How does a small protein grip a surface where greasy side chains, exposed backbone and charged groups lie side by side? This site on a Streptomyces ferredoxin, built from helices and loops, poses all three problems at once. A binder has to cover the leucine and isoleucines, offer hydrogen bonds to any backbone it shields from water, and accommodate the nearby arginines and aspartate.

The target sequence is: MTDLADFLRARIAERRAIADTIHDLGCGEIRYDATCTCGQPAFAEADLDAKLALFEDLLAEGHERNEEDHWYSCAALTDEDGNALCFDESRAPGPCDCGRDARINRRLRILARPFAGHASYQEDWAA

The starting design, a 64-residue minibinder, is: SKRELINKLVDAGEKLQKETGVRILGYILDGEFNFMLDADQSDPKYQEVYNRAKELFDKIKKNN

Predicted structure:
Amino acid sequence: MTDLADFLRARIAERRAIADTIHDLGCGEIRYDATCTCGQPAFAEADLDAKLALFEDLLAEGHERNEEDHWYSCAALTDEDGNALCFDESRAPGPCDCGRDARINRRLRILARPFAGHASYQEDWAA
Amino acid sequence: SKRELINKLVDAGEKLQKETGVRILGYILDGEFNFMLDADQSDPKYQEVYNRAKELFDKIKKNN
């Protein structure tokens, strides 16, 4: 979960929506409403596409699942009905305890740094 | 005219780039000039240069 992931998805989408319009100040598109001379739109599109792909790849990591003994499966794992898969009732249902969320959140905080000035940015993401 | 306004904005922005060493990018949205800095927001100079650019461009837009 996912407030940080939701924030990032929104910020990337906003930047992507204008990416093909971003130019150097001296570009013909800005100064003369003419043909682009700077190459920034292509770079911006490629850069944001790469960031989105990395973001989705990070989110694709699953929680630890122990098929031999679900007592040791991650406390956050659920079945398709939302029931805890972990048999240890002292931990599950509960927050991730296999390290997956911590690893992903650390990397999402790095990706969020360019957006630290946004009104919805939460200061505790800087740590 | 809109073209004359945009040229004033670009001229001022290019001067600010030279003065600060921070690259400024532009885009047109709904017929209006907008800018962003090509700099990492963790750069200690980011907020200073951003504020200077915004004040400069807003003043030019208001006076034209």

Every structure and outcome here is computed, and none is measured.

At the start, the binder's first strand runs along target residues Thr21 to Leu25, with binder Gly26 bonded backbone to backbone with target His23. Its first helix faces target Leu25, Ile30 and Arg31, its second strand adds nonpolar contacts, and a loop reaches target Pro114. Each mutant is made from the best design so far, the incumbent, and compared with it. Substitutions always refer to the binder.

We begin with Y27E and I28M in the first strand, where Tyr27 lies against target Ile18, Thr21 and Ile22, and Ile28 against target Ile30. Under this pair, predicted affinity holds steady, so the starting design stays. Glu27 gives up both isoleucines but hydrogen-bonds to target Thr21, while Met28 keeps its packing and adds a backbone bond to the same threonine. Polar gains may offset lost packing.

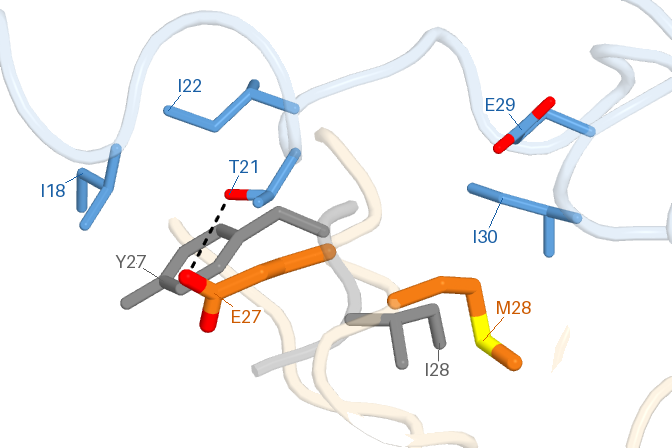
Y27E and I28M beside target Ile18, Thr21, Ile22 and Ile30, with old side chains gray, new ones orange and target residues blue. In every panel, a dashed line is a polar contact in that particular model; the text follows the consensus of the predictions, so the two can differ.

The next mutant combines V10Q in the first helix with I24W in the first strand. Both original residues touch target Leu25, and Val10 also meets target Arg31. In this model, the pair appears to leave the binder no better or worse at binding. Gln10 bonds to the backbone of target Leu25 and reaches target Ile30, and Trp24 still covers that leucine. Neighboring contacts come and go, perhaps cancelling out.

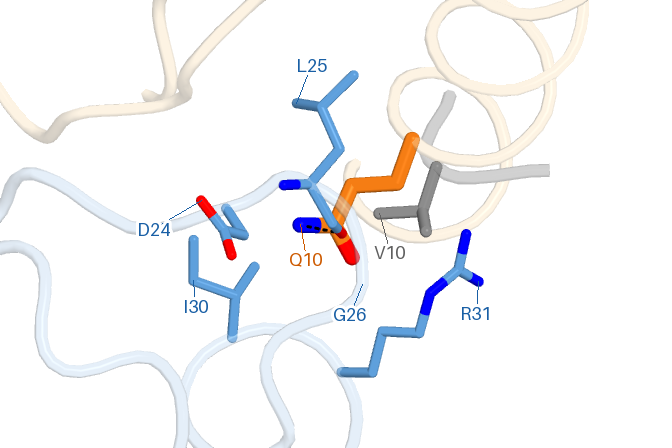
V10Q near target Leu25, Ile30 and Arg31.

N7T and D11V alter the first helix, where Asn7 only grazes target Arg31 and Asp11 forms a salt bridge with it. Once both are in place, the binder is predicted to bind as before. Thr7 and Val11 each make only marginal contact with the arginine. The bridge seems dispensable here, possibly because water competes well for both charges.

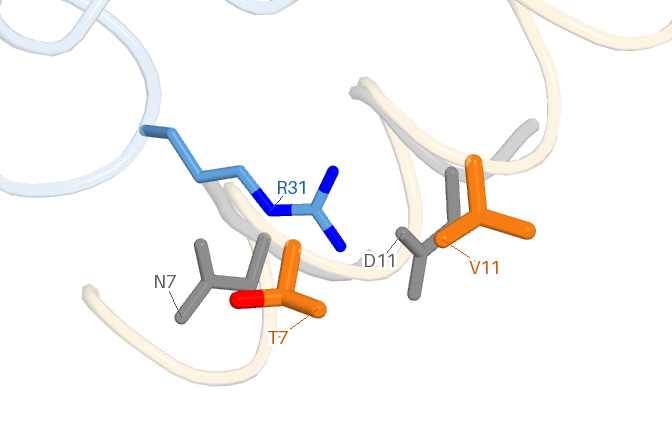
N7T and D11V with target Arg31.

Now take E14D and R23M. Helix residue Glu14 rests on target Leu25 and pairs with target Arg31, while loop residue Arg23 pairs with target Asp24. Here the substitutions lower predicted binding. The mutant cannot be placed reliably, so its contacts are unknown. Aspartate may be too short to cover the leucine, or the charge at binder position 23 may matter.

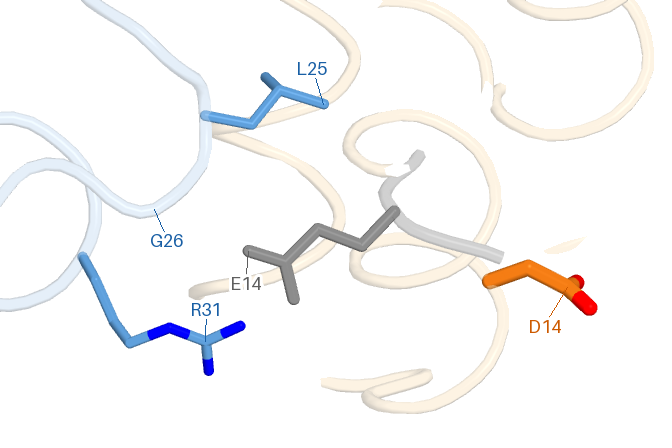
E14D laid onto the incumbent's pose, near target Leu25, Gly26 and Arg31.

I24E changes only the strand isoleucine that leans on target Leu25. Our model estimates that it diminishes binding, and no trustworthy arrangement of the complex emerges. Since tryptophan is tolerated here alongside V10Q, the likely difficulty is polarity: a carboxylate pays heavily to shed water, and a leucine offers it nothing in return.

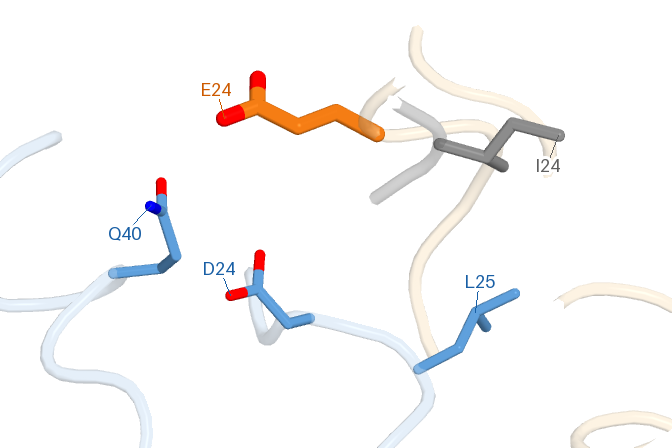
I24E near target Asp24, Leu25 and Gln40.

V10I adds one carbon to the helix residue touching target Leu25 and Arg31. Under V10I, predicted affinity goes up, and this mutant becomes the incumbent. Ile10 keeps both partners and also reaches target Ile30, which binder Ile6 and Ile28 relinquish; Ile28 instead packs and hydrogen-bonds with target Thr21. Glutamine has the same reach without a net gain in its double mutant, so the benefit plausibly comes from filling this space with hydrocarbon.

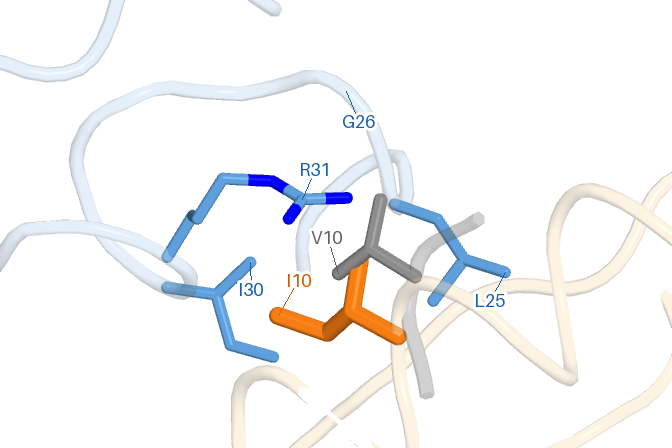
V10I among target Leu25, Gly26, Ile30 and Arg31.

G26A and M36E affect one strand each. Gly26 makes the backbone bond to target His23, and Met36 covers target Ile22. In this model, the pair appears to leave the binder worse at binding. Ala26 keeps the bond and touches target Leu25 and Ile30, while Glu36 trades its packing for a salt bridge to target Arg15. Binder Ile28 lets go of target Thr21. The added methyl may displace the strand, or the bridge may poorly repay the lost nonpolar contact.

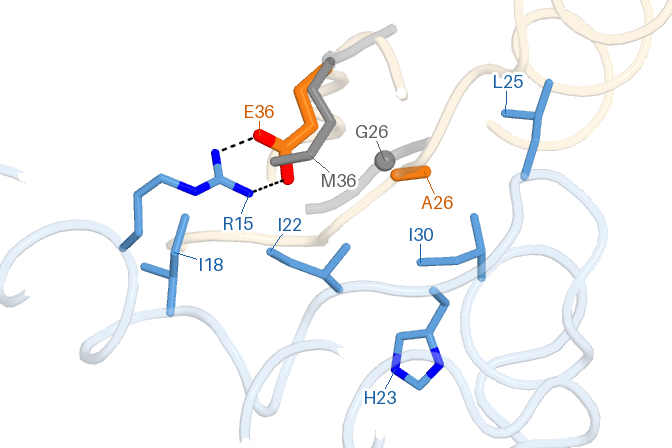
G26A and M36E with target Arg15, Ile22, His23, Leu25 and Ile30.

E14R reverses the charge of the glutamate beside target Leu25 and Arg31, and I28V trims the residue against target Thr21. With both installed, the binder is expected to bind as before. Val28 preserves its contacts. Arg14 still lies on the leucine, although it now brings a like charge near target Arg31. This suggests that packing matters more than charge at binder position 14.

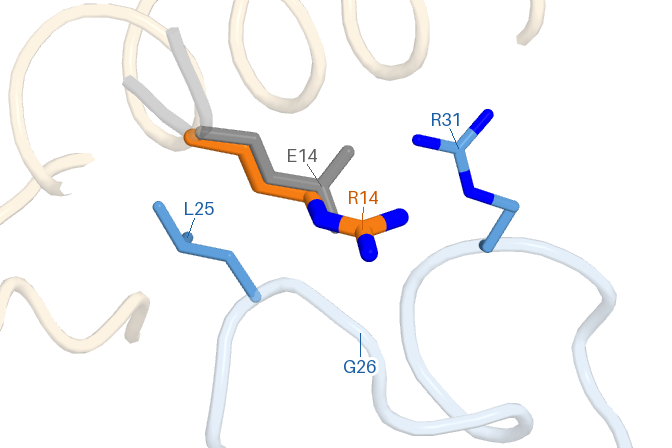
E14R beside target Leu25, Gly26 and Arg31.

Next, L25H accompanies M36E. The binder's own Leu25 touches target Ile22, His23, Asp24 and Gln40, and its Met36 shares that isoleucine. Here the pair lowers modelled binding. His25 hydrogen-bonds to target Asp24 but leaves target His23, and Glu36 bridges to target Arg15 while retaining the isoleucine. Binder Ile28 again loses target Thr21. Both mutants containing Glu36 fare worse, which casts suspicion on it, although neither isolates it.

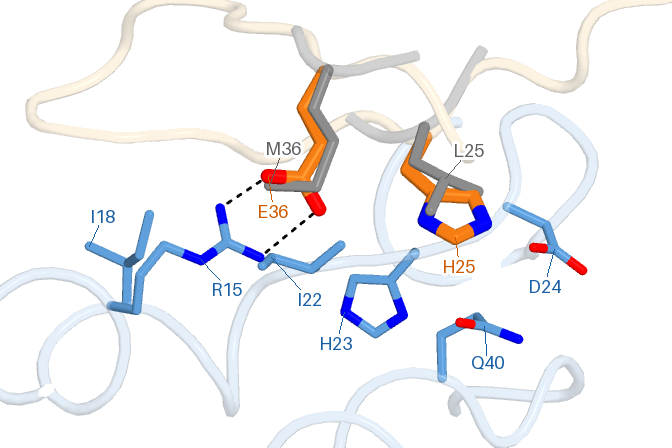
L25H and M36E near target Arg15, Ile22, His23, Asp24 and Gln40.

E14M replaces the glutamate contacting target Leu25 and Arg31, and K62A removes a second-helix lysine with no lasting target contact. Our model estimates that binding does not change. Met14 forgoes the salt bridge and lies along target Leu25 and Gly26. A long side chain covering the leucine again seems sufficient.

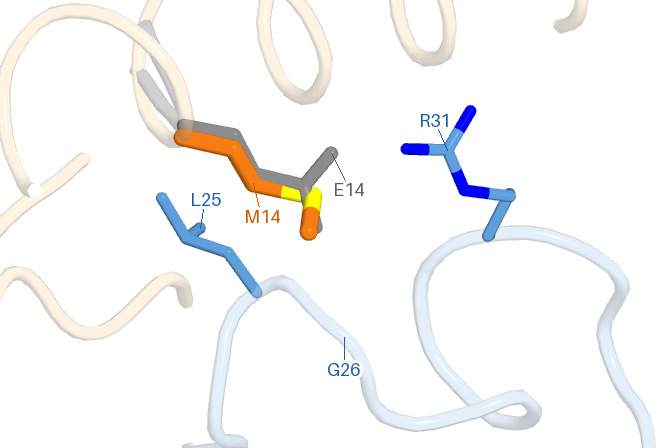
E14M with target Leu25, Gly26 and Arg31.

Q41N shortens the loop glutamine that hydrogen-bonds to the backbone of target Pro114. Under Q41N, computed affinity holds steady. Asn41 rests against the proline without that bond, which suggests the bond is worth little in this version of the loop.

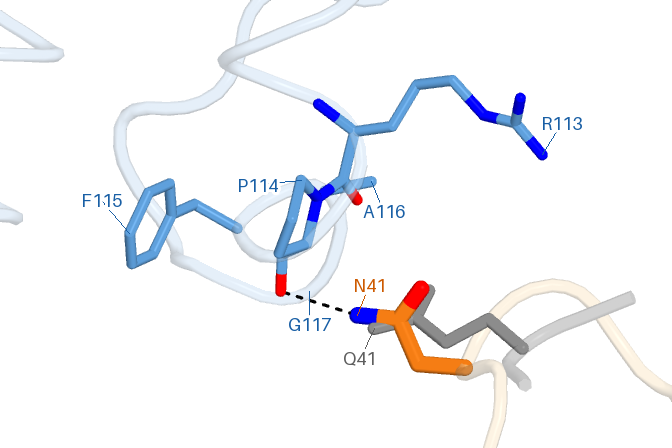
Q41N beside target residues Arg113 through Gly117.

I24H and L29F put rings into the first strand, where Ile24 meets target Leu25 and Leu29 meets target Ile18. In this model, they appear to leave the binder far worse at binding. There is no dependable pose to inspect. A polar histidine against the leucine would echo I24E, but the bulk of Phe29 could also contribute.

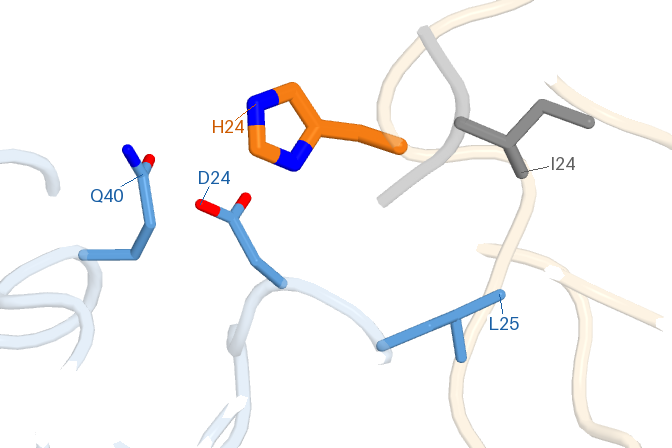
I24H near target Asp24, Leu25 and Gln40.

D11E and E14V alter both acids that pair with target Arg31, the second of which also touches target Leu25. Once they are made, the binder is predicted to bind far more loosely, and its placement becomes uncertain. Each bridge has already been lost separately without harm. Perhaps disturbing both is too much, or short, branched valine suits neither the helix nor the reach to the leucine.

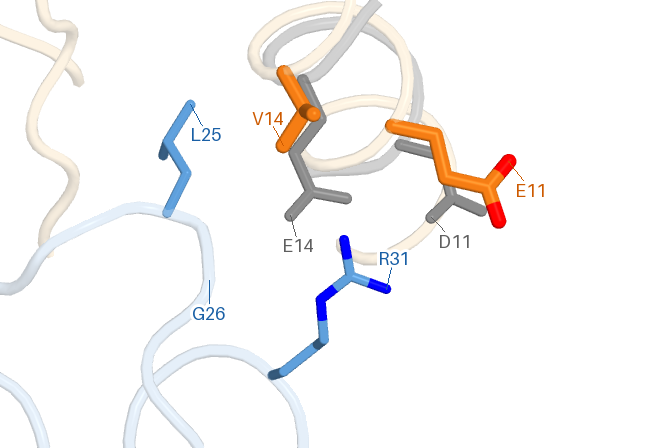
D11E and E14V with target Leu25, Gly26 and Arg31.

A39G and Q41P return us to the binder's loop. Ala39 has no persistent partner, and Gln41 bonds to the backbone of target Pro114. Here the pair raises predicted binding and joins V10I in the incumbent. Pro41 nestles against target Pro114 and Ala116, while Gly39 stays without a partner. Glycine permits unusual backbone angles and proline restricts them, so together they may shape a better-fitting loop.

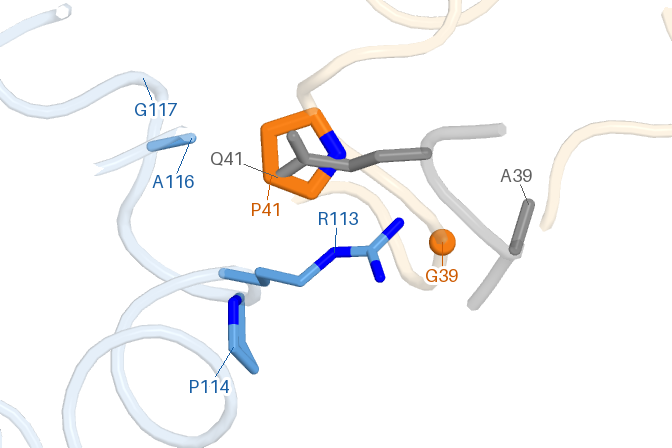
A39G and Q41P near target Arg113, Pro114, Ala116 and Gly117.

P41N replaces that proline, which touches target Pro114 and Ala116, and S42A changes a neighbor with no stable contact. Our model estimates that they boost binding, and both are carried forward. Asn41 and Ala42 each bond backbone to backbone with target Arg113. Ala42 also packs against that arginine, and Asn41 both touches and hydrogen-bonds to target Pro114. Because Q41N alone is neutral, asparagine probably benefits from its new setting beside Gly39 and Ala42.

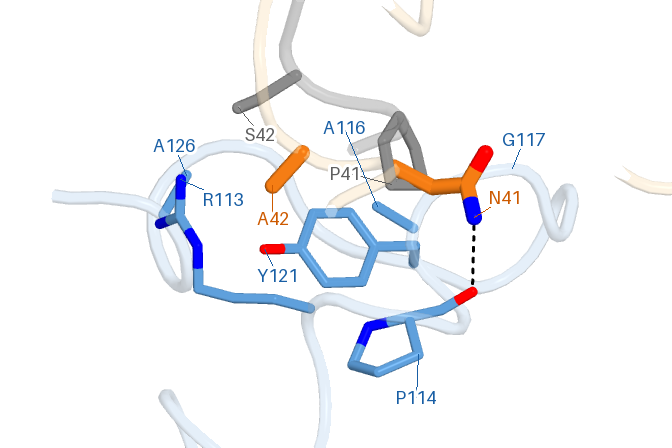
P41N and S42A with target Arg113, Pro114, Tyr121 and Ala126.

E14M now comes with N41Q. Glu14 contacts target Leu25 and Arg31, and Asn41 holds target Arg113 and Pro114. Under this pair, predicted affinity goes down. Met14 covers target Leu25 and Gly26, Gln41 keeps the loop bonds and adds target Ala116 and Gly117, and binder Ile28 loses its bond to target Thr21. These contacts do not clearly explain the decline. The earlier tolerance of Met14 points tentatively toward Gln41.

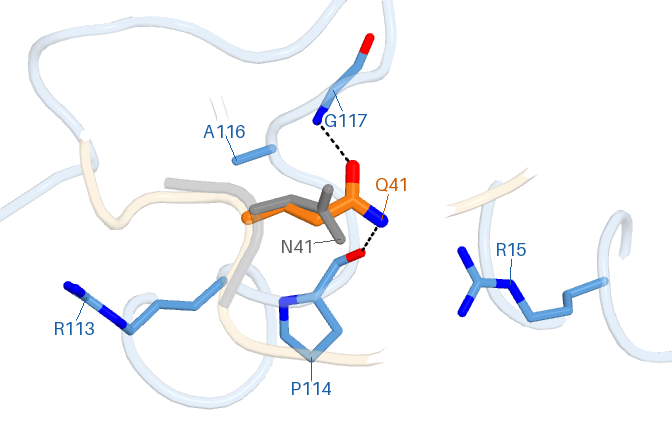
N41Q near target Arg113, Pro114, Ala116 and Gly117.

E14W and M36F introduce aromatic side chains where Glu14 meets target Leu25 and Arg31, and where Met36 now meets target Arg15 and Ile22. In this model, they appear to leave the binder better at binding, and the mutant becomes the incumbent. Trp14 keeps the leucine without the salt bridge, and Phe36 keeps both partners. Broad, rigid rings may bury the same patches more fully, though neither can be credited alone. Binder Ile28 loses its bond to target Thr21 here too, so that bond seems inessential.

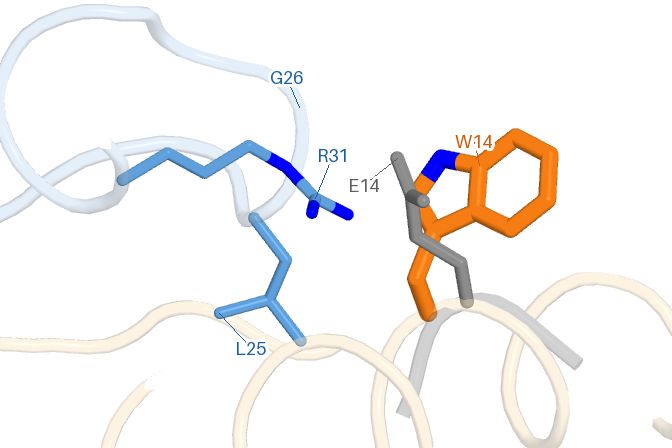
E14W beside target Leu25, Gly26 and Arg31.

I24T and F36I shrink two strand residues: Ile24, on target Leu25, and Phe36, on target Arg15 and Ile22. With these in place, the binder is expected to bind far more loosely. Thr24 and Ile36 retain the same partners, yet binder residues 40 to 42 lose packing and backbone bonds to target Arg113. Smaller side chains may seat the binder differently, with consequences as far away as the loop.

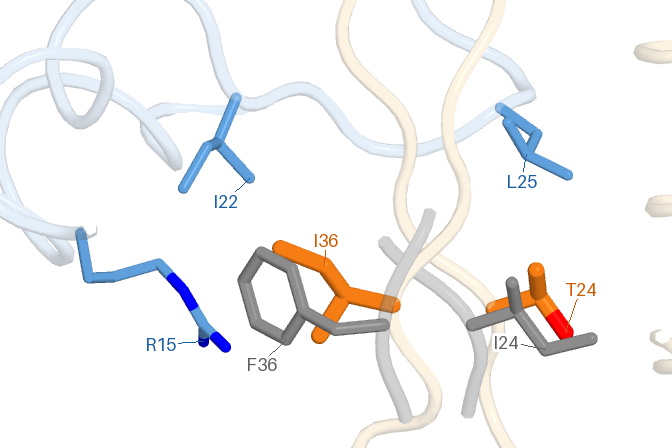
I24T and F36I with target Arg15, Ile22 and Leu25.

I28V and L29V shorten Ile28, now against target Ile30, and Leu29, which only brushes target Ile18. Here the pair keeps predicted binding steady, and the incumbent stays. The valines reproduce those contacts, presumably because valine suits a strand and the missing carbons bury little.

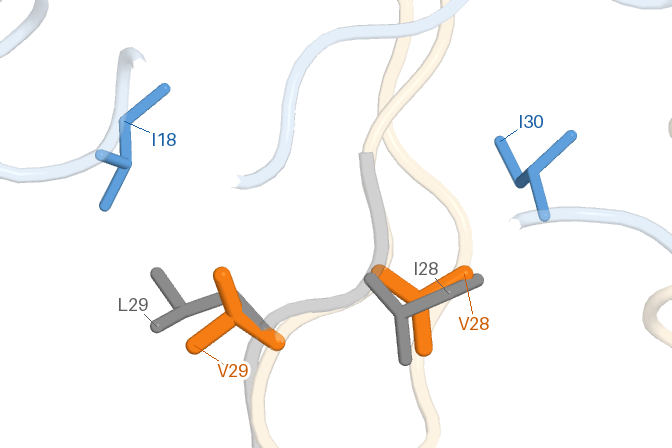
I28V and L29V near target Ile18 and Ile30.

The best design overall is therefore the incumbent established by E14W and M36F. Relative to the start it carries V10I, E14W, M36F, A39G, Q41N and S42A. It is predicted to bind far better, and its interface is modelled with confidence.

Its sequence is: SKRELINKLIDAGWKLQKETGVRILGYILDGEFNFFLDGDNADPKYQEVYNRAKELFDKIKKNN

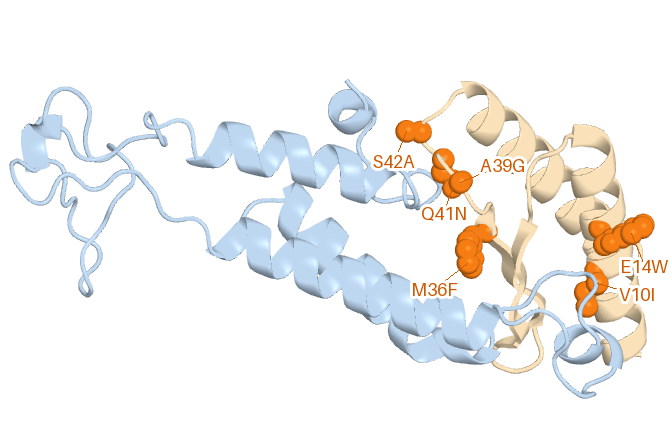
The final complex, with the target pale blue, the binder pale orange and side chains that differ from the start as orange spheres.

What does this target want? The predictions favor nonpolar cover for target Leu25 and Ile30, supplied by binder Ile10, Trp14, Ile24, Ile28 and Phe33. Binder position 14 accepts long or large side chains of varied charge, and position 28 tolerates valine or methionine. Around target Ile22, the favored design keeps binder Leu25 and places phenylalanine at 36. It also pairs backbone with backbone, through Gly26 at target His23 and through Asn41 and Ala42 at target Arg113, in a loop that includes Gly39.

The predictions disfavor mutants with polar residues at binder position 24, short aspartate or valine at 14, or glutamate or isoleucine at 36. Replacing binder Arg23, Leu25 or Gly26, or lengthening Asn41 in the remodelled loop, also calls for caution. Of all these warnings, only I24E rests on a single substitution. Individual salt bridges to target Arg31 appear expendable, and a new one to target Arg15 brings no predicted gain in the mutants that form it, so fitted nonpolar surface and backbone hydrogen bonds deserve priority.